# An antibody Fv against ribosomal protein eL31

The target was large ribosomal subunit protein eL31 from Aeropyrum pernix.

Target sequence: MPSEGTWVYVVNLRRVYWGRRTRRAIRAVRMVREFVRRHTKADEVVIDNELNNYIWSRSREKPPARVKIIVSIREEEPEEGGERIRKAVVRLAGRKLRPGRYKG

Starting Fv, numbered sequentially along each chain: VH: QVQLQQSGPRLVRPSQTLSLTCAISGDSVSSDSAAWSWIRQSPSRGLEWLGRTYYRSDWYNDYAVSVKSRITVNPDTSRNQFTLQLNSVTPEDTALYYCARHDYDSFGYYFDYWGQGTLVTVSS VL: QSALTQPASVSGSPGQSITISCTGTSSDVGAWDYVSWYQQHPDKAPKVLLYEVSNRPSGVSSRFSGSKSGNTASLTISGLQAEDQADYHCSSYTYDSTWVFGGGTKLTVL

Here is the predicted structure of the unmutated complex.
Amino acid sequence: MPSEGTWVYVVNLRRVYWGRRTRRAIRAVRMVREFVRRHTKADEVVIDNELNNYIWSRSREKPPARVKIIVSIREEEPEEGGERIRKAVVRLAGRKLRPGRYKG
Amino acid sequence: QVQLQQSGPRLVRPSQTLSLTCAISGDSVSSDSAAWSWIRQSPSRGLEWLGRTYYRSDWYNDYAVSVKSRITVNPDTSRNQFTLQLNSVTPEDTALYYCARHDYDSFGYYFDYWGQGTLVTVSS
Amino acid sequence: QSALTQPASVSGSPGQSITISCTGTSSDVGAWDYVSWYQQHPDKAPKVLLYEVSNRPSGVSSRFSGSKSGNTASLTISGLQAEDQADYHCSSYTYDSTWVFGGGTKLTVL
Repeated sequence: MPSEGTWVYVVNLRRVYWGRRTRRAIRAVRMVREFVRRHTKADEVVIDNELNNYIWSRSREKPPARVKIIVSIREEEPEEGGERIRKAVVRLAGRKLRPGRYKG
Repeated sequence: QVQLQQSGPRLVRPSQTLSLTCAISGDSVSSDSAAWSWIRQSPSRGLEWLGRTYYRSDWYNDYAVSVKSRITVNPDTSRNQFTLQLNSVTPEDTALYYCARHDYDSFGYYFDYWGQGTLVTVSS
Repeated sequence: QSALTQPASVSGSPGQSITISCTGTSSDVGAWDYVSWYQQHPDKAPKVLLYEVSNRPSGVSSRFSGSKSGNTASLTISGLQAEDQADYHCSSYTYDSTWVFGGGTKLTVL
């Protein structure tokens, strides 16, 4: 598998509605982060402000049931020795982008 | 095809508010696939991104730290335009001001359409 | 002061290759791969040459190429031509979801 690339995913967030209403948006952001870790093996996941704003846009109790995301993966060497890390940067995808692999 | 047409005064006195308008054709200011920015250019600092407005189920803004305390960018959906307001201007705000668009349905994150530019002088 | 550092000017002769650097930080050039380069002729709005470090939009010559290493991006113009005399600007998306630009580089073709 290539170590770097760009992917478009649709993340199902409906399970956040099974828990407390007041924590749904927080849990939705956490689900996106964990989804990305599972699918990309990223060590670090950075969520762009636009994506975060979209998840919170209606209320903390009404996050979207699904969200389309663009995930860009790269490997970095840390400043002080050690292993290379896989960093995922996640932003909100436009509606016209189809899920799949785009770059890499 | 998208076109951006700028308007607004070219001379502003220090301490006043600079106001510029960017009219959009070929797209909607409320498009959830685009964002709308103001960028200025001066000989001493080159190009400087100031801020943007965009619609994602609600309206949001992001502003450059250097102007965040003085700037507002507002959409006007009825006129299909967006505005820049920069408060408490000084001669350091003298610049050529551009409005610009970028598209979320691409991976590029670059400004694909630019207005014609408005040279604004801040002077007594 | 611009957020990204570019040389103020560079020069070259027709046919040569030149490289313009753009140095930022881990919060901008080093954070995302959303680095773009713009060419600007006098009295004109900037026009994109490269996006996402190295991609060329349709209509941009293959003489323009780009790369990035760490916190530094580079624009290379090969086969330099008189028409390349212009100002060149780099930009980067930041970790705070904002944009920053370099101070610009004036390219002179001798």

All structures and binding changes below were predicted by computation, and none was checked by measurement.

## 1. VH S33D and VL A31G

VH S33 had no steady target contact, while the VL A31 backbone hydrogen-bonded to target R74. Relative to the starting design, which remained the template for further swaps, this variant was predicted to bind about the same. Glycine kept the bond, which needs no side chain.

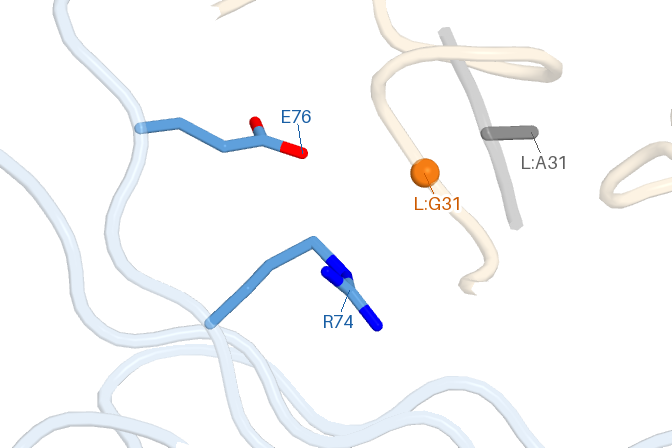
VL A31G near target R74 and E76, with the old side chain gray, the new orange and target residues blue. Each close-up shows one of several predicted models, with close polar atoms joined by dashes; the text follows the consensus of the predictions, so the two can differ.

## 2. VH S106L with VL A31G, S36T and E52Y

VH S106 and VL A31 made backbone hydrogen bonds to target R91 and R74, respectively. VL S36 had no steady contact, and VL E52 grazed target T6 and K103. The prediction flagged an affinity gain, and the variant became the template.

VH L106, in CDR-H3, settled on target T6, I70, L97 and Y102, a largely nonpolar patch previously covered by VH F107. VL Y52 hydrogen-bonded to target T6. Either may have helped, but neither was tested alone.

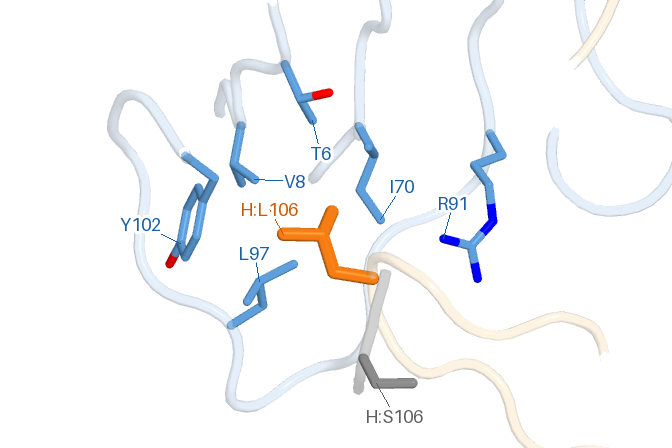
VH S106L near target T6, I70, L97 and Y102.

## 3. VH F107Y

VH F107 now lay against target K103 and G104. Modelled binding moved slightly upward, and the swap was kept. Tyrosine added a hydrogen bond to the target K103 backbone, a plausible source of the small gain.

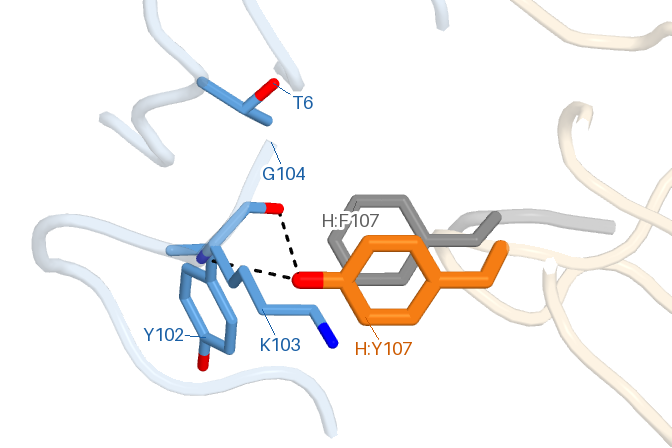
VH F107Y near target Y102, K103 and G104.

## 4. VH D58K, H102Q, Y107F and Y109W

VH D58 grazed target S57, and VH H102 had no steady contact. VH Y107 hydrogen-bonded to target K103, and VH Y109 to target E50 and R91. Per the model, these swaps probably impaired recognition, so the template stood.

VH K58 gained a bond to the target S57 backbone, but VH F107 and W109 packed without the tyrosines' hydrogen bonds. VH Y104 also lost its bond to target E50. These polar losses may have outweighed the gain.

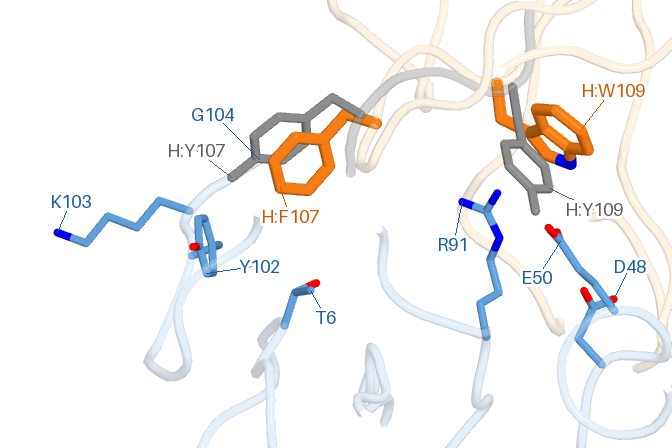
VH Y107F and Y109W near target E50, R91, Y102 and K103.

## 5. VH S57E and D58K

In CDR-H2, VH S57 rested on target Y54, and VH D58 brushed target S57. With both swaps, the predicted interaction roughly matched the template's, and neither was kept. VH E57 formed a salt bridge with target R58, and VH K58 bonded to the target S57 backbone. Such polar contacts may only have repaid the cost of shedding water.

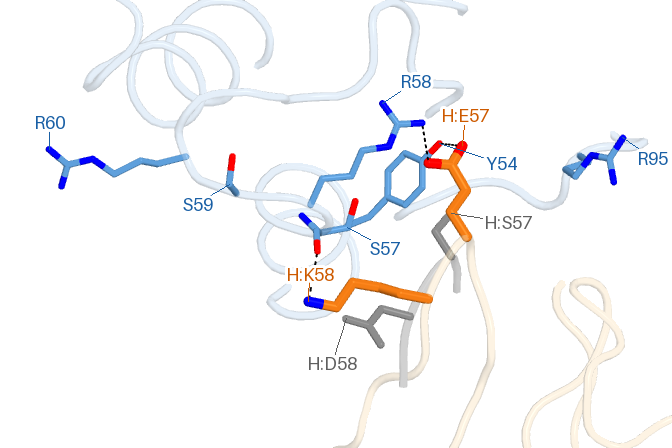
VH S57E and D58K near target Y54, S57 and R58.

## 6. VH D58K and L106S with VL D96S

VH L106 covered target I70, L97 and Y102, VH D58 grazed target S57, and VL D96 had no steady contact. The variant was predicted to bind about as well as the template, which stayed. Serine gave up the leucine's packing, but VH Y104 and D105 regained bonds to the backbone of target G94 and R95, perhaps compensating.

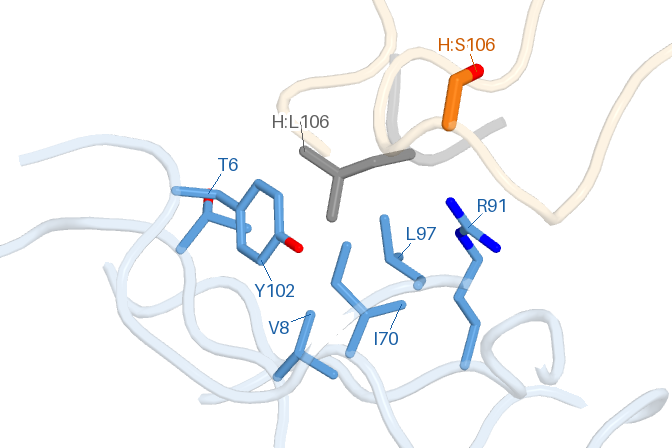
VH L106S near target I70, L97 and Y102.

## 7. VH S57E, D58K, L106S, Y107F and Y109W

VH S57 and D58 lay by target Y54 and S57. VH L106 covered the nonpolar patch, VH Y107 bonded to target K103, and VH Y109 to target E50 and R91. The prediction signalled higher affinity, and all five swaps entered the template.

Beside the small VH S106, VH F107 returned to target T6, I70 and Y102, and the loop bonded to the backbone of target G94 through K96. VH W109 lay on target R91, and VH E57 paired with target R58. Variant 4 had carried the same aromatic pair beside leucine, so the benefit may have depended on room within the loop, although no single swap was isolated.

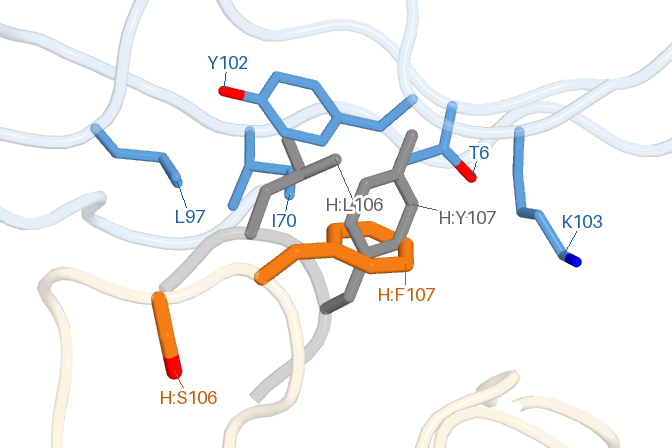
VH Y107F and L106S near target T6, I70 and Y102, with the old binder laid onto the new pose.

## 8. VH R101K and VL D96S

VH R101 had no steady contact, and VL D96 only brushed target N49. Computed binding moved neither up nor down, leaving the template unchanged. Neither new residue held the target, consistent with peripheral roles.

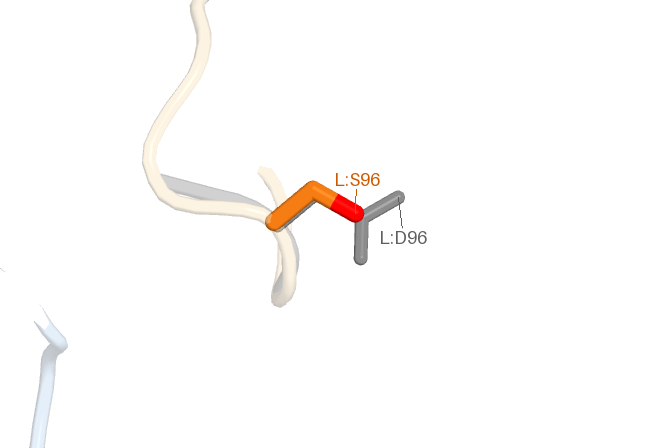
VL D96S, with no target residue close enough to draw.

## 9. VH H102E with VL R56K and D96S

Of the old residues, only VL D96 reached the target, lightly, at N49. Per the model, the swaps probably impaired recognition, and they were dropped. The new residues added no contacts, leaving the loss without a direct explanation. Both VL swaps also appeared in neutral variants, which casts suspicion on the negative charge at VH 102.

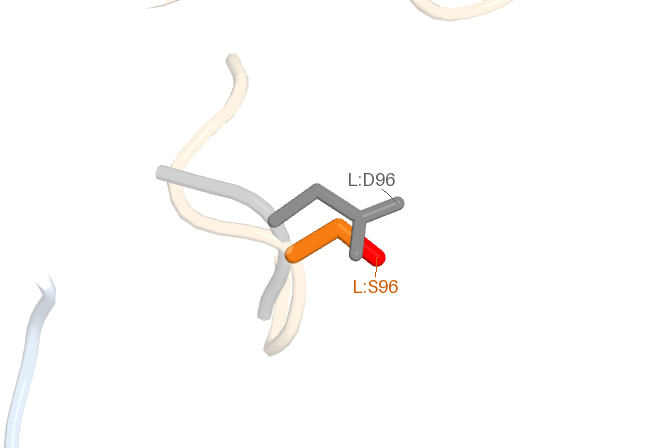
VL D96S, with no target residue within drawing distance.

## 10. VH E57S and W109Y with VL D96Y

VH E57 paired with target R58, VH W109 lay on target R91, and VL D96 grazed target N49. The predicted interaction was weaker than that of the template, which was retained. The salt bridge vanished, VL Y96 found no steady partner, and VH Y109 bonded to target E50. That bond may not have replaced tryptophan's broader face against the arginine.

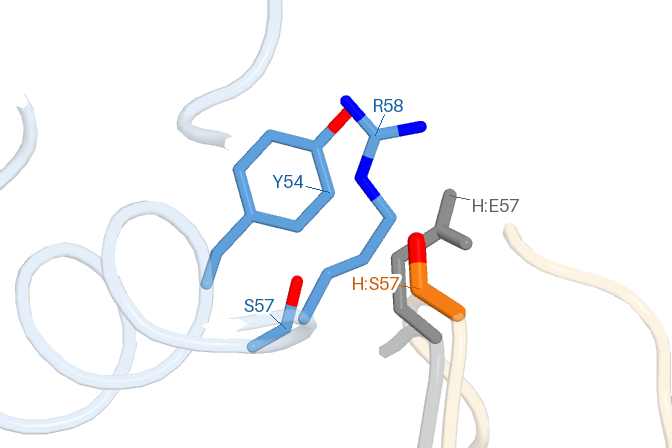
VH E57S near target Y54, S57 and R58.

## 11. VH E57S and VL R56K

VH E57 touched target Y54, S57 and R58, while VL R56 had no steady contact. Predicted binding was about the same, and the template stood. VH S57 hydrogen-bonded to target S57, and the lost salt bridge appeared dispensable.

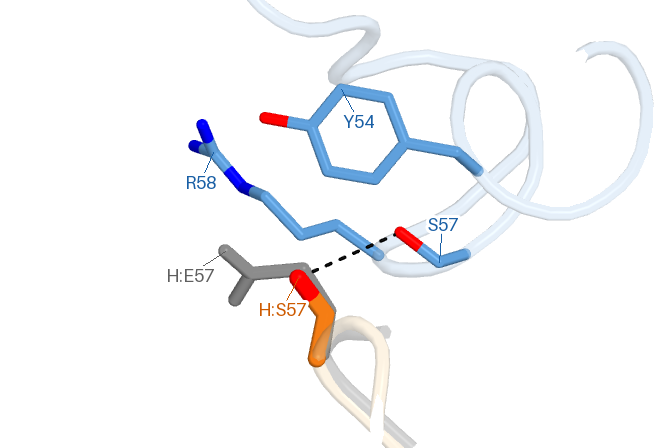
VH E57S beside target Y54, S57 and R58.

## 12. VH E57Q

This swap removed the charge that paired with target R58 while preserving side-chain size. The prediction indicated little change in affinity, and it was not adopted. Glutamine still packed against target Y54 and R58 and bonded to target S57, again suggesting that the charge mattered little.

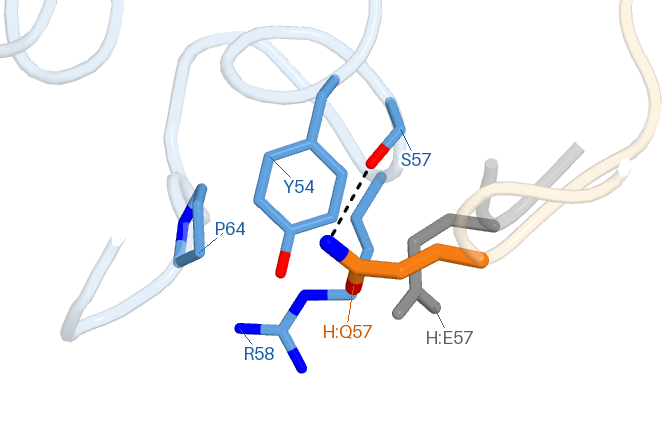
VH E57Q near target Y54, S57 and R58.

## 13. VH E57S and H102Q with VL R56K

VH E57 held its salt bridge to target R58, while VH H102 and VL R56 lacked steady contacts. Modelled binding moved slightly upward, making this variant the template. VH S57 only skimmed the target, and the other two still made no steady contact. VH H102Q alone distinguished it from variant 11, so glutamine may have helped indirectly, perhaps by shaping CDR-H3, though it had not rescued variant 4.

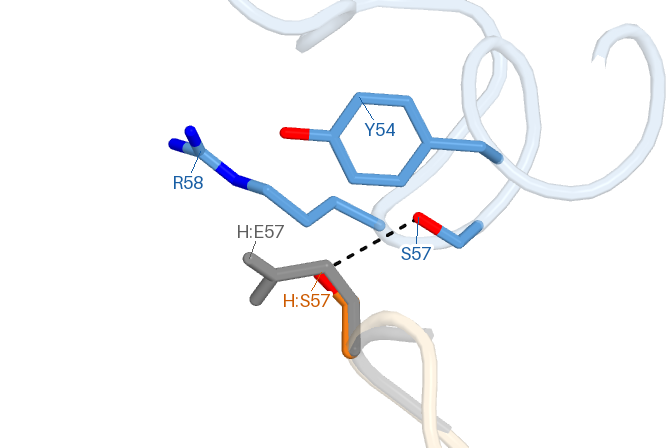
VH E57S with target Y54, S57 and R58.

## 14. VH S57E with VL S91T and D96S

VH S57 skimmed target Y54, S57 and R58, and neither VL residue had a steady contact. Per the model, recognition was probably slightly impaired, and the template stayed. VH E57 packed against target S57 and R58 without a salt bridge. The contacts did not single out a cause.

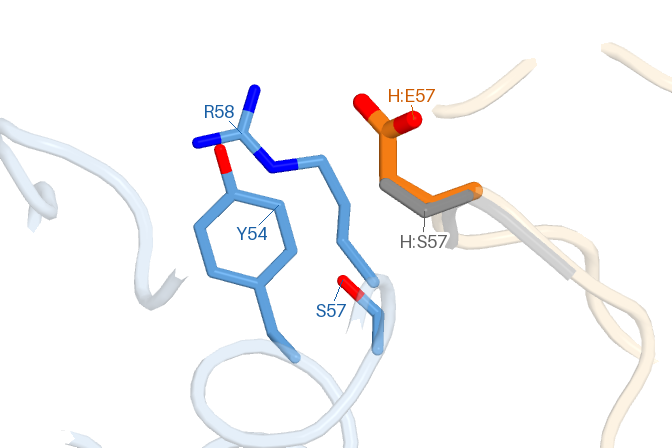
VH S57E near target Y54, S57 and R58.

## 15. VH R56H

VH R56 formed a salt bridge with target E50 and leaned on target Y54 and L92. With histidine, the predicted interaction about matched the template's, and arginine stayed. Histidine preserved the packing and hydrogen-bonded to target E50, while VH R52 took up a salt bridge there, probably compensating.

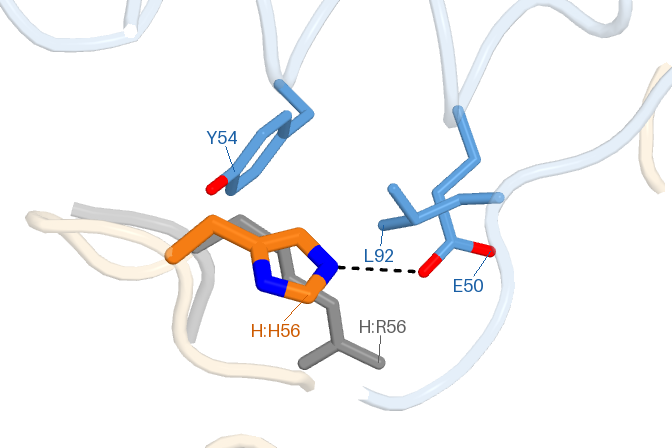
VH R56H near target E50, Y54 and L92.

## 16. VH S31E and VL D96S

Neither old residue steadily touched the target. The variant was predicted to bind much like the template and was set aside. VH E31, in CDR-H1, only just reached target R95, apparently too loosely for the opposite charges to matter.

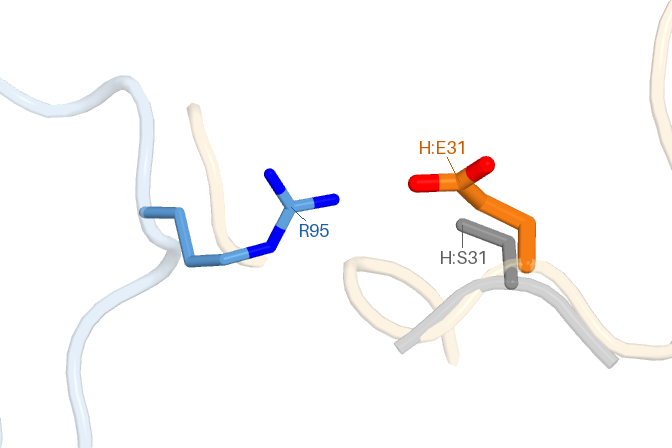
VH S31E near target R95.

## 17. VH W109Y with VL K56R and D96S

VH W109 lay on target R91, and neither VL residue had a steady contact. The prediction flagged an affinity loss, so the template stood. VH Y109 still touched target R91 and bonded to target E50. As in variant 10, the smaller ring was the likeliest cause, since an indole generally makes stronger cation–π interactions with arginine.

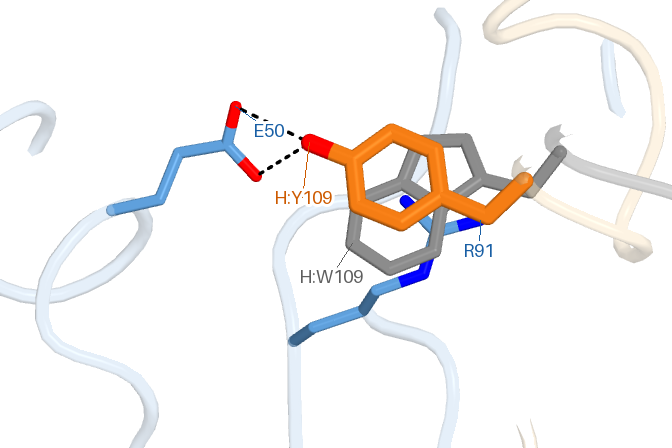
VH W109Y near target E50 and R91.

## 18. VH Y104L

VH Y104 packed against and hydrogen-bonded to target E50, and its backbone paired with that of target G94. Modelled binding moved sharply downward, and tyrosine was retained. Leucine replaced these contacts with only a backbone bond to target R91, and VH D105 lost its bond to target K96. The ring and hydroxyl probably both engaged the glutamate and positioned the loop.

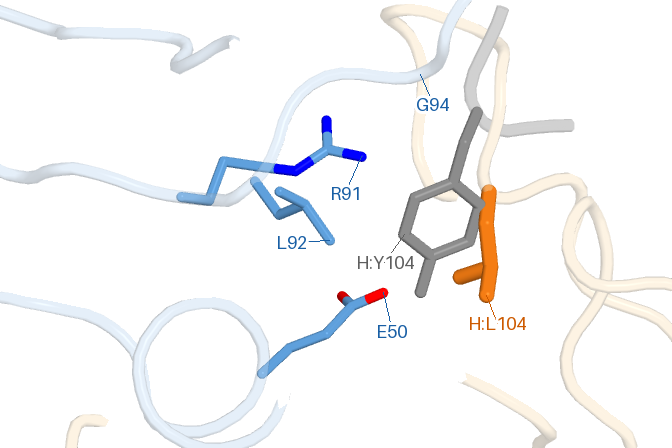
VH Y104L near target E50, R91 and G94.

## The final design and what the target favors

Variant 13 was the best design, predicted to bind far better than the start, with a confidently modelled interface. It carried VH D58K, H102Q and Y109W with VL A31G, S36T, E52Y and R56K.

Final sequence: VH: QVQLQQSGPRLVRPSQTLSLTCAISGDSVSSDSAAWSWIRQSPSRGLEWLGRTYYRSKWYNDYAVSVKSRITVNPDTSRNQFTLQLNSVTPEDTALYYCARQDYDSFGWYFDYWGQGTLVTVSS VL: QSALTQPASVSGSPGQSITISCTGTSSDVGGWDYVTWYQQHPDKAPKVLLYYVSNKPSGVSSRFSGSKSGNTASLTISGLQAEDQADYHCSSYTYDSTWVFGGGTKLTVL

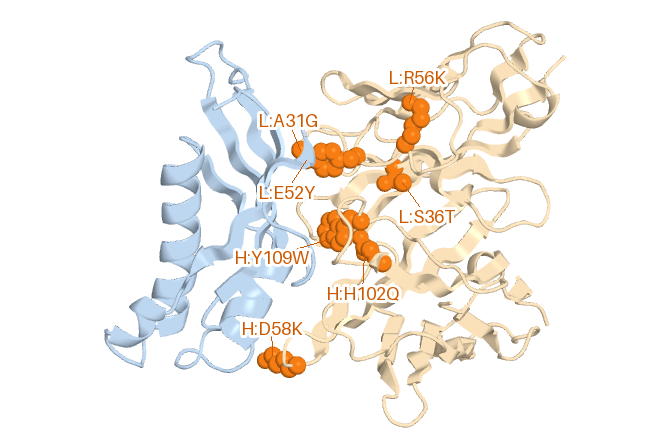
The final complex, with the target pale blue, the binder pale orange and side chains that differ from the start as orange spheres.

The predictions favored an aromatic CDR-H3: tyrosine at VH 104 against target E50, tryptophan at VH 109 on target R91, and phenylalanine at VH 107 on target T6 and Y102, beside a small VH 106. Only the tyrosine's importance was shown by a lone swap.

Around this core, VH D32 and VL D33 paired with target R95 and R74, while VL W32, Y34 and Y93 covered target D48 and R91, though none of these was varied. VL Y52, introduced in a favorable combination, bonded to target T6 and S72.

Added charge at VH 31 or 57 brought no clear predicted benefit. The predictions argued against leucine at VH 104 most strongly and, less certainly, against glutamate at VH 102 or a return to tyrosine at VH 109 in the final loop.